Client: The target is the Antitoxin Xre/MbcA/ParS-like toxin-binding domain-containing protein from Leeuwenhoekiella.

Target sequence: MKSYKSVEESLSSASVKEEAVAYWRQESLPYQKAKSVLDFLEFNQEESAHFLDVNPSTISRWKSNNGILSKLSSKMIYDVNELIKKGISIFGSEQQFLDWLGTPNQALGNVIPKQMIQDPNGLEYVDEALDALAWGAII

Starting minibinder: SNLTPEERAEVDRLIAEIKRLKREIKAAMKELAARGKLKEEDRKEAARLLEEEIEMRRKGEATPERVARIKAKFEAIREKLERALQ

Predicted starting complex, target first:
């Protein structure tokens, strides 16, 4: 599996302030930039459609022509992009973070975090669970 | 849920205060860690409390009394960390 390339790493002059990162969360994304997030999560077409709250045919069309995601779908991608960066930083490993995403989490009521990410309200809980892990990390 | 509108408003206010306390605790722990002064027991206590608060909200068990008790625990941790920074 290739190393995760964040949405902002595809920008040629990404020496940016945190304010500039927040500004980019408002821009609509072409599908190719969203693809790294979906590929990292290992979402198939149905899962991607559910995550972005669009029909699967919309995903197919975007793949075909590098279509522009809506502002809402783009925001969802930006939000998960930040979660992925945080998780990789905490674990120091893409695979360890992926394993955590696939493992029932006690603070989340023994729900698999990857399943909660597919719901916008659930993403906040997953983000908070990562904060608790980071606060409690010994290493 | 069983909360009156007044109780719901109080819970919402307390949760907002807890969010501010979380930010302050995170900042204080980061500074203490940079100085080599962050105690493991304080870090673990804060983490356990964060998990407790997540679970309470997820289960729909956030009454004014329960949220206020959790807020007081966050305040106590924040104060302990701030004293360590002095």
């Amino acid at each position: 599996m290739k190393s995760y390339k964040s949405v902002e790493e595809s920008l040629s002059s990404a020496s940016v302030k945190e304010e500039a990162v927040a500004y980019w969360r408002q821009e609509s994304l072409p599908y190719q930039k969203a693809k790294s997030v979906l590929d990292f999560l290992e979402f198939n077409q149905e899962e991607s459609a559910h995550f972005l709250d669009v029909n699967p045919s919309t995903i197919s069309r975007w793949k075909s022509n590098n279509g522009i995601l809506s502002k809402l779908s783009s925001k969802m991608i930006y939000d998960v992009n930040e979660l992925i960066k945080k998780g990789i930083s905490i674990f120091g490993s893409e695979q360890q973070f992926l394993d955590w995403l696939g493992t029932p989490n006690q603070a989340l009521g023994n729900v698999i975090p990857k399943q909660m990410i597919q719901d916008p309200n659930g993403l906040e809980y997953v983000d908070e669970a990562l904060d608790a892990l980071a606060w409690g990390a010994i290493i | 849920s069983n909360l009156t509108p007044e109780e719901r408003a109080e819970v919402d206010r307390l949760i907002a205060e807890i969010k501010r306390l979380k930010r302050e605790i995170k900042a204080a722990m980061k500074e203490l860690a940079a100085r080599g002064k962050l105690k493991e027991e304080d870090r673990k206590e804060a983490a356990r409390l964060l998990e407790e608060e997540i679970e309470m909200r997820r289960k729909g068990e956030a009454t004014p009394e329960r949220v206020a008790r959790i807020k007081a625990k966050f305040e106590a941790i924040r104060e302990k960390l701030e004293r360590a920074l002095q």

Consultant: Every structure and binding outcome here comes from computed models of the complex, not from measurement.

Client: Would you expect Lys44→Leu to loosen the binder's hold?

Consultant: No, the predicted hold tightens. Lysine, on the binder's second helix, only grazes target Gly136, whereas leucine rests against it. Some contacts elsewhere disappear, so the cause is uncertain. This mutant becomes the parent, the design that further mutations build on.

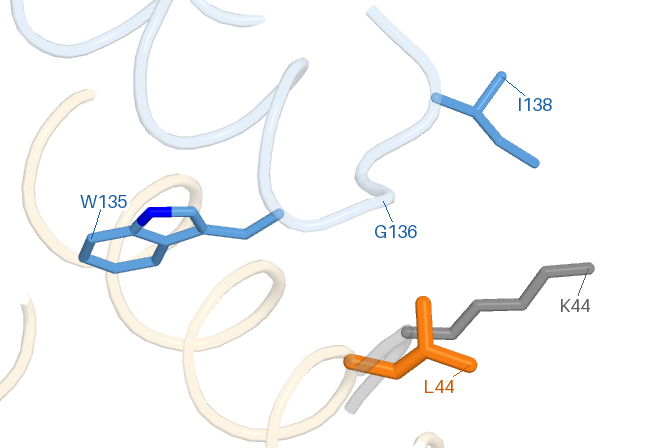
Lys44→Leu near target Gly136, with the old side chain gray, the new one orange and target residues blue. The close-ups each come from a single predicted structure, whose polar contacts are dashed; some don't hold up in repeat predictions, and the text doesn't count them.

Client: Suppose someone swaps in Arg58→Val. Is that an upgrade?

Consultant: Yes, a predicted upgrade, and it is carried forward. This second-helix position loses its hydrogen bond to the backbone of target Leu108 and its contact with Met116, but still touches Leu108 and Tyr125. A compact, nonpolar side chain may suit that hydrophobic patch better.

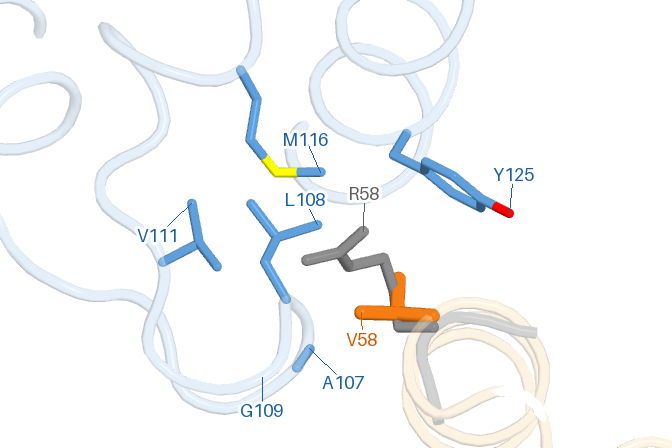
Arg58→Val beside target Leu108, Met116 and Tyr125.

Client: Would the Arg43→Glu mutant be preferred over the parent?

Consultant: No, the parent is predicted to bind far better. From the second helix, Arg43 hydrogen-bonds to the backbone of target Trp135, Gly136 and Ala137. Glutamate still touches Trp135 but cannot donate hydrogen bonds to backbone carbonyls, which probably explains the drop.

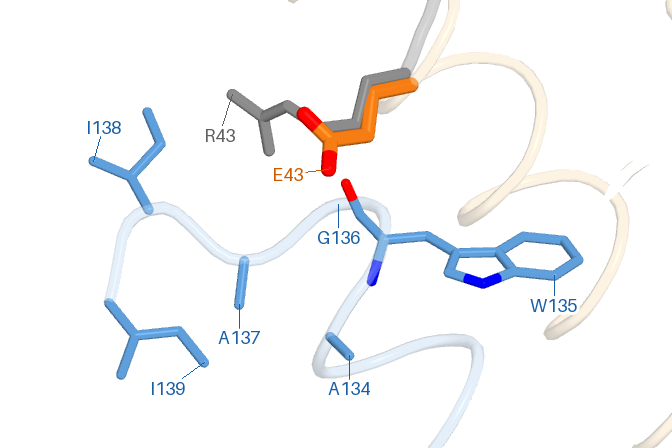
Arg43→Glu with target Trp135, Gly136 and Ala137.

Client: Is Lys26→Asp with Met29→Leu a gain-of-affinity pair?

Consultant: Yes, computed affinity improves, making this the new parent. Both sit on the first helix. Lys26 forms a salt bridge with target Asp131 but lies near the like charge of target Lys86; aspartate trades both for a hydrogen bond to target Trp135. Leu29 keeps methionine's contact with Trp135 and adds target Ile138, which binder Leu38 and Arg43 now also reach. This comparison alone cannot divide the credit.

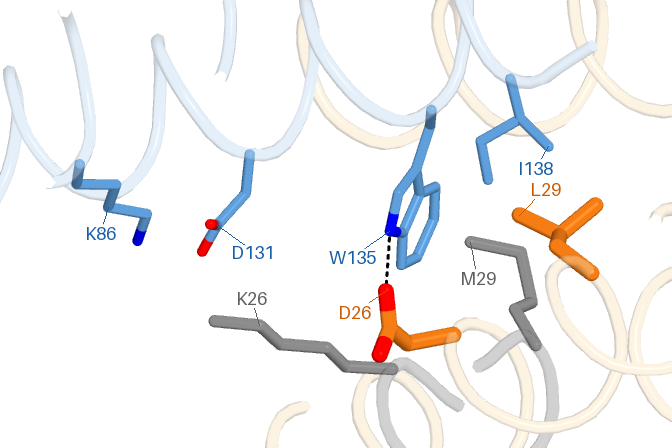
Lys26→Asp and Met29→Leu with target Lys86, Asp131, Trp135 and Ile138.

Client: How does Leu29→Ile with Arg43→Leu compare with the parent?

Consultant: It is expected to underperform badly. Ile29 loses target Ile138. Leu43 lies against target Trp135, Ile138 and Ile139, but gives up arginine's hydrogen bonds to the Gly136 and Ile138 backbone. Nonpolar contact seems a poor substitute, though either mutation could contribute.

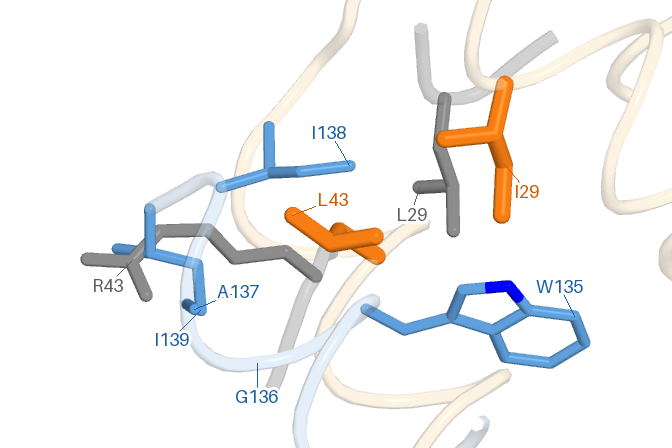
Leu29→Ile and Arg43→Leu with target Trp135 through Ile139.

Client: Weaker or stronger: the binder with Leu44→Lys?

Consultant: Neither, by prediction, so Leu44 stays. In this parent leucine only brushes target Gly136, and lysine makes no lasting contact. Leucine's earlier advantage apparently depends on the surrounding design.

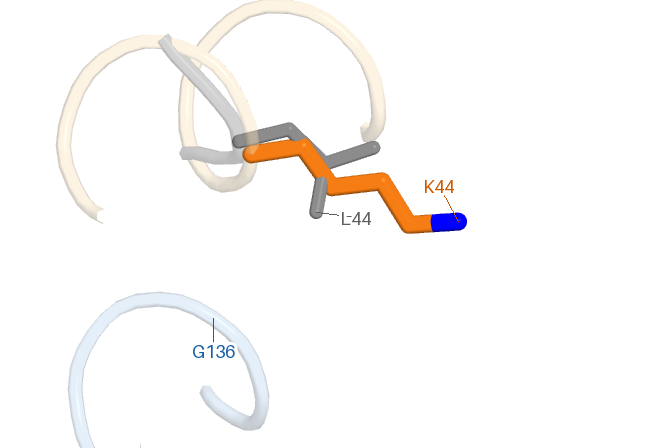
Leu44→Lys near target Gly136.

Client: Would you expect Leu29→Met to loosen the hold?

Consultant: Yes, the modelled hold loosens. Methionine keeps target Trp135 but loses Ile138, and binder Arg43 loses its hydrogen bond to that residue's backbone. This isolates a benefit of Leu29, plausibly a shape that helps hold the target's tail in place.

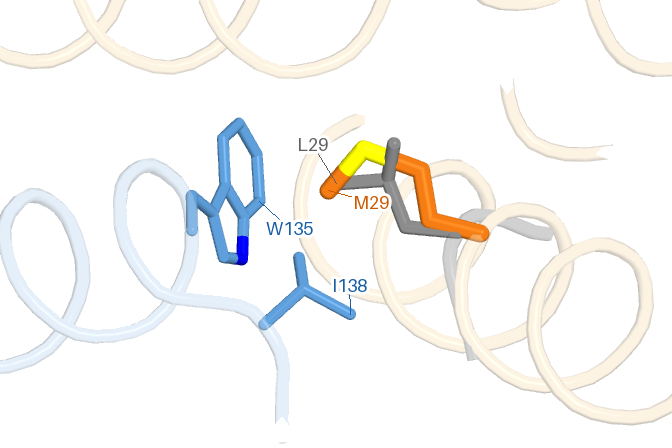
Leu29→Met beside target Trp135 and Ile138.

Client: Suppose Lys22→Phe and Ile70→Val go in together. Is that an upgrade?

Consultant: No, a predicted downgrade. On the first helix, Phe22 keeps lysine's contact with target Trp135 and also meets Asp131, perhaps an awkward neighbor for a nonpolar ring. Position 70, on the third helix, has no stable target contact either way, but valine could alter the binder's own packing.

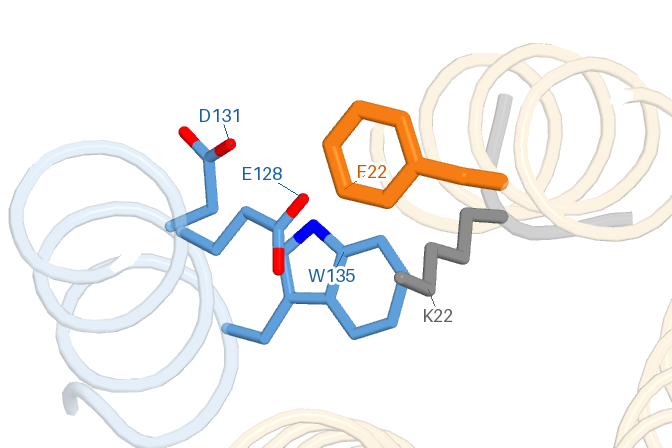
Lys22→Phe with target Glu128, Asp131 and Trp135.

Client: Would Glu55→Tyr be preferred for engaging the target?

Consultant: No, neither it nor the parent is predicted to bind better. Glu55, on the second helix, touches target Ala107. Tyrosine extends along that loop to Gly109 without evident benefit, so glutamate stays.

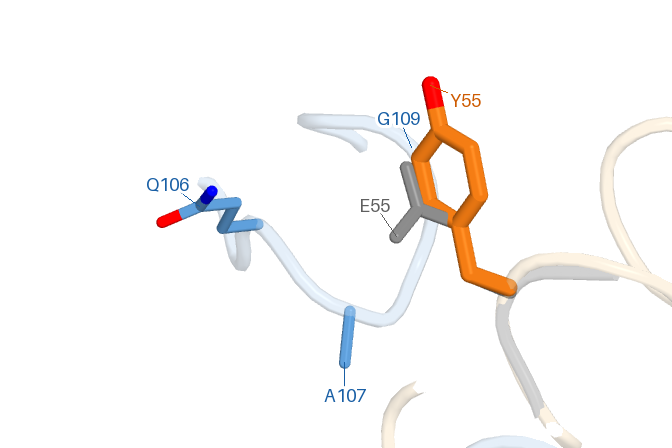
Glu55→Tyr beside target Gln106, Ala107 and Gly109.

Client: Does Leu29→Met with Val58→Leu gain affinity?

Consultant: No, computed affinity falls sharply. Met29 again loses target Ile138, while Leu58 touches target Leu108 and Tyr125 just as valine does. The fall exceeds that for methionine alone, suggesting that Leu58 adds a cost here, although its own contacts don't show why.

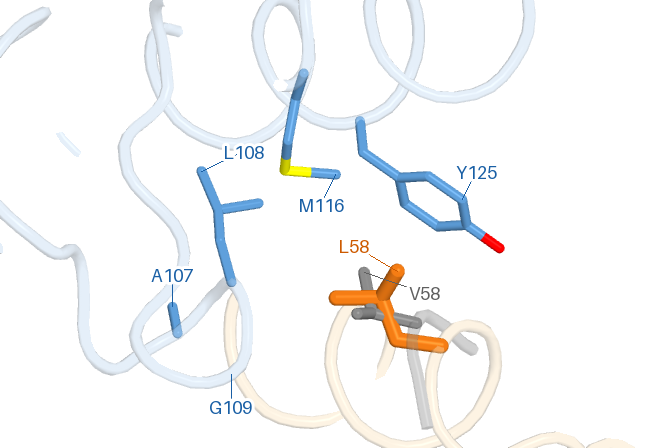
Val58→Leu near target Leu108 and Tyr125.

Client: How do you rate Ile25→Met with Leu50→Ala against the parent?

Consultant: It probably matches the parent in the models, and is not kept. Position 25, on the first helix, meets target Trp135 either way. On the second helix, Ala50 loses target Asp131 but retains Ala132 and Trp135. Leucine's bulk seems dispensable, at least alongside Met25.

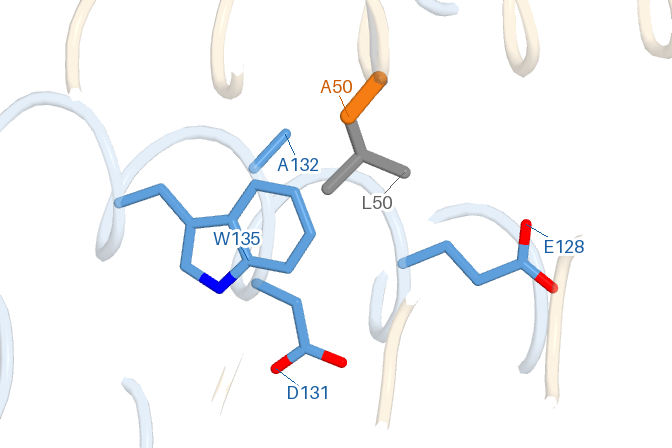
Leu50→Ala with target Asp131, Ala132 and Trp135.

Client: Weaker or stronger: Leu29→Tyr with Ile54→Asn?

Consultant: Far weaker, by prediction. In the parent, Leu29 meets target Trp135 and Ile138, and second-helix Ile54 leans on target Glu128. The mutant cannot be placed reliably on the target, so its contacts are unknown. Crowding by tyrosine and lost nonpolar contact at 54 are both possible.

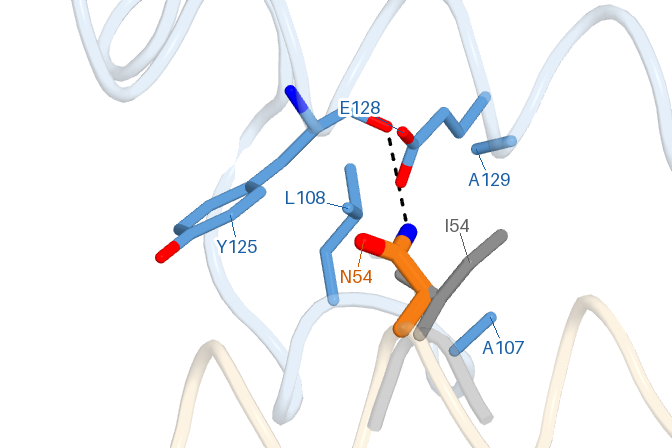
Ile54→Asn near target Tyr125, Glu128 and Ala129.

Client: Would you expect Asp26→Ala to loosen the hold?

Consultant: No, the predicted hold is about the same. Alanine still touches target Trp135 without aspartate's hydrogen bond, so that bond appears to matter little. The parent keeps Asp26.

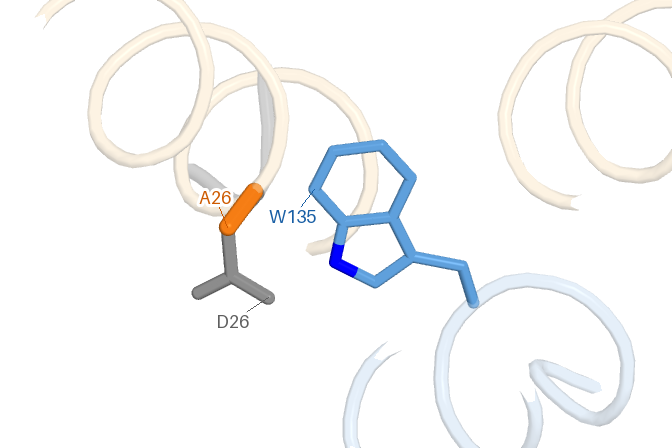
Asp26→Ala beside target Trp135.

Client: Suppose someone swaps in Glu55→Phe. Is that an upgrade?

Consultant: No, more of a wash in the models, and Glu55 remains. Like tyrosine, phenylalanine keeps target Ala107 and adds Gly109. Covering more of this loop with a ring seems to earn nothing.

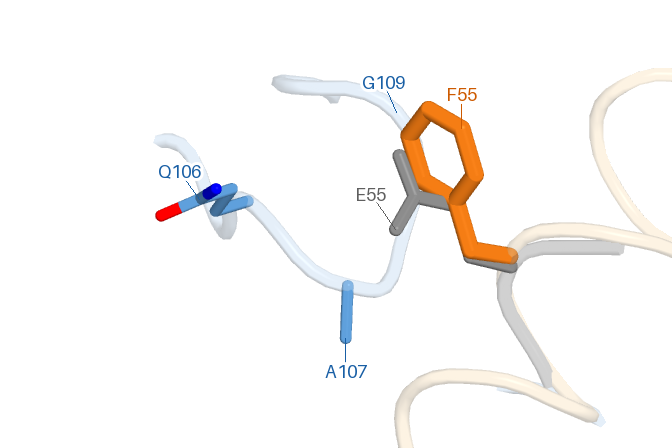
Glu55→Phe beside target Gln106, Ala107 and Gly109.

Client: Would Leu29→Arg with Val58→Asp be preferred over the parent?

Consultant: No, the parent is expected to bind far better, and the mutant has no trustworthy bound arrangement. Both mutations put charge where the parent meets hydrophobic target residues: Trp135 and Ile138 for Leu29, Leu108 and Tyr125 for Val58. Burying charge is probably costly, but the two effects cannot be separated.

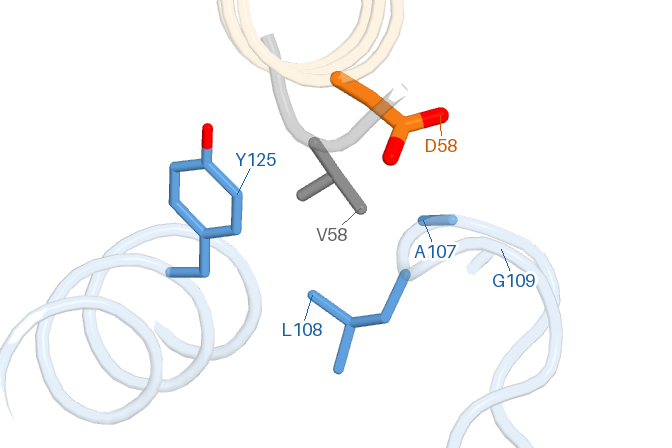
Val58→Asp near target Leu108 and Tyr125.

Client: Is Ala47→Tyr a gain-of-affinity mutation?

Consultant: No, it greatly reduces predicted affinity. Ala47, on the second helix, sits against target Trp135. Tyrosine meets target Ala132 and Gly136 instead, and binder Glu55 loses target Ala107. The ring is probably too large for this close approach.

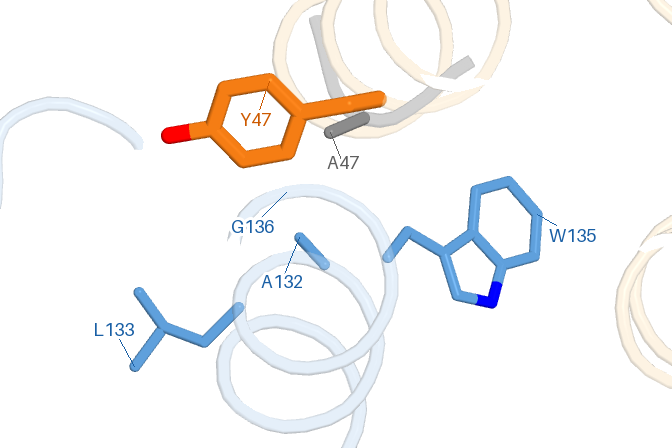
Ala47→Tyr with target Ala132, Trp135 and Gly136.

Client: Which design ranks best overall?

Consultant: The parent carrying Lys26→Asp, Met29→Leu, Lys44→Leu and Arg58→Val. Its interface is confidently modelled, and its predicted binding is far better than the starting design's.

Its sequence: SNLTPEERAEVDRLIAEIKRLKREIDAALKELAARGKLKEEDRLEAARLLEEEIEMRVKGEATPERVARIKAKFEAIREKLERALQ

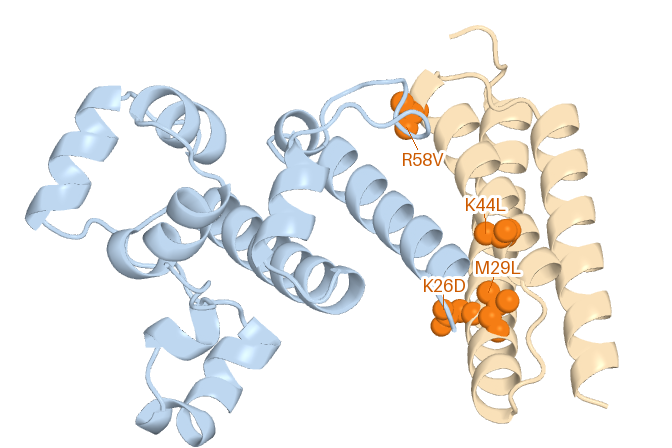
The final complex, with the target pale blue, the binder pale orange and side chains that differ from the start as orange spheres.

Client: What does this target want from a binder?

Consultant: The predictions favor surrounding target Trp135, here with binder Lys22, Ile25, Asp26, Leu29, Ala46, Ala47, Leu50 and Phe74. They favor a small side chain at 47, leucine at 29 to reach target Ile138, and arginine at 43 to hydrogen-bond to the backbone near the target's end. Farther along, compact Val58 suits target Leu108 and Tyr125. Binder Ile54 touches target Glu128 and binder Arg57 forms a salt bridge with it, though neither is varied alone.

Binder positions 26, 44 and 55 tolerate the alternatives tried in this design, as do 25 and 50 when changed together. The predictions argue against replacing Arg43, putting a large ring at 47 or returning methionine to 29. Less certainly, because the evidence comes from paired mutations, they also disfavor charge at 29, aspartate or leucine at 58, asparagine at 54 and phenylalanine at 22.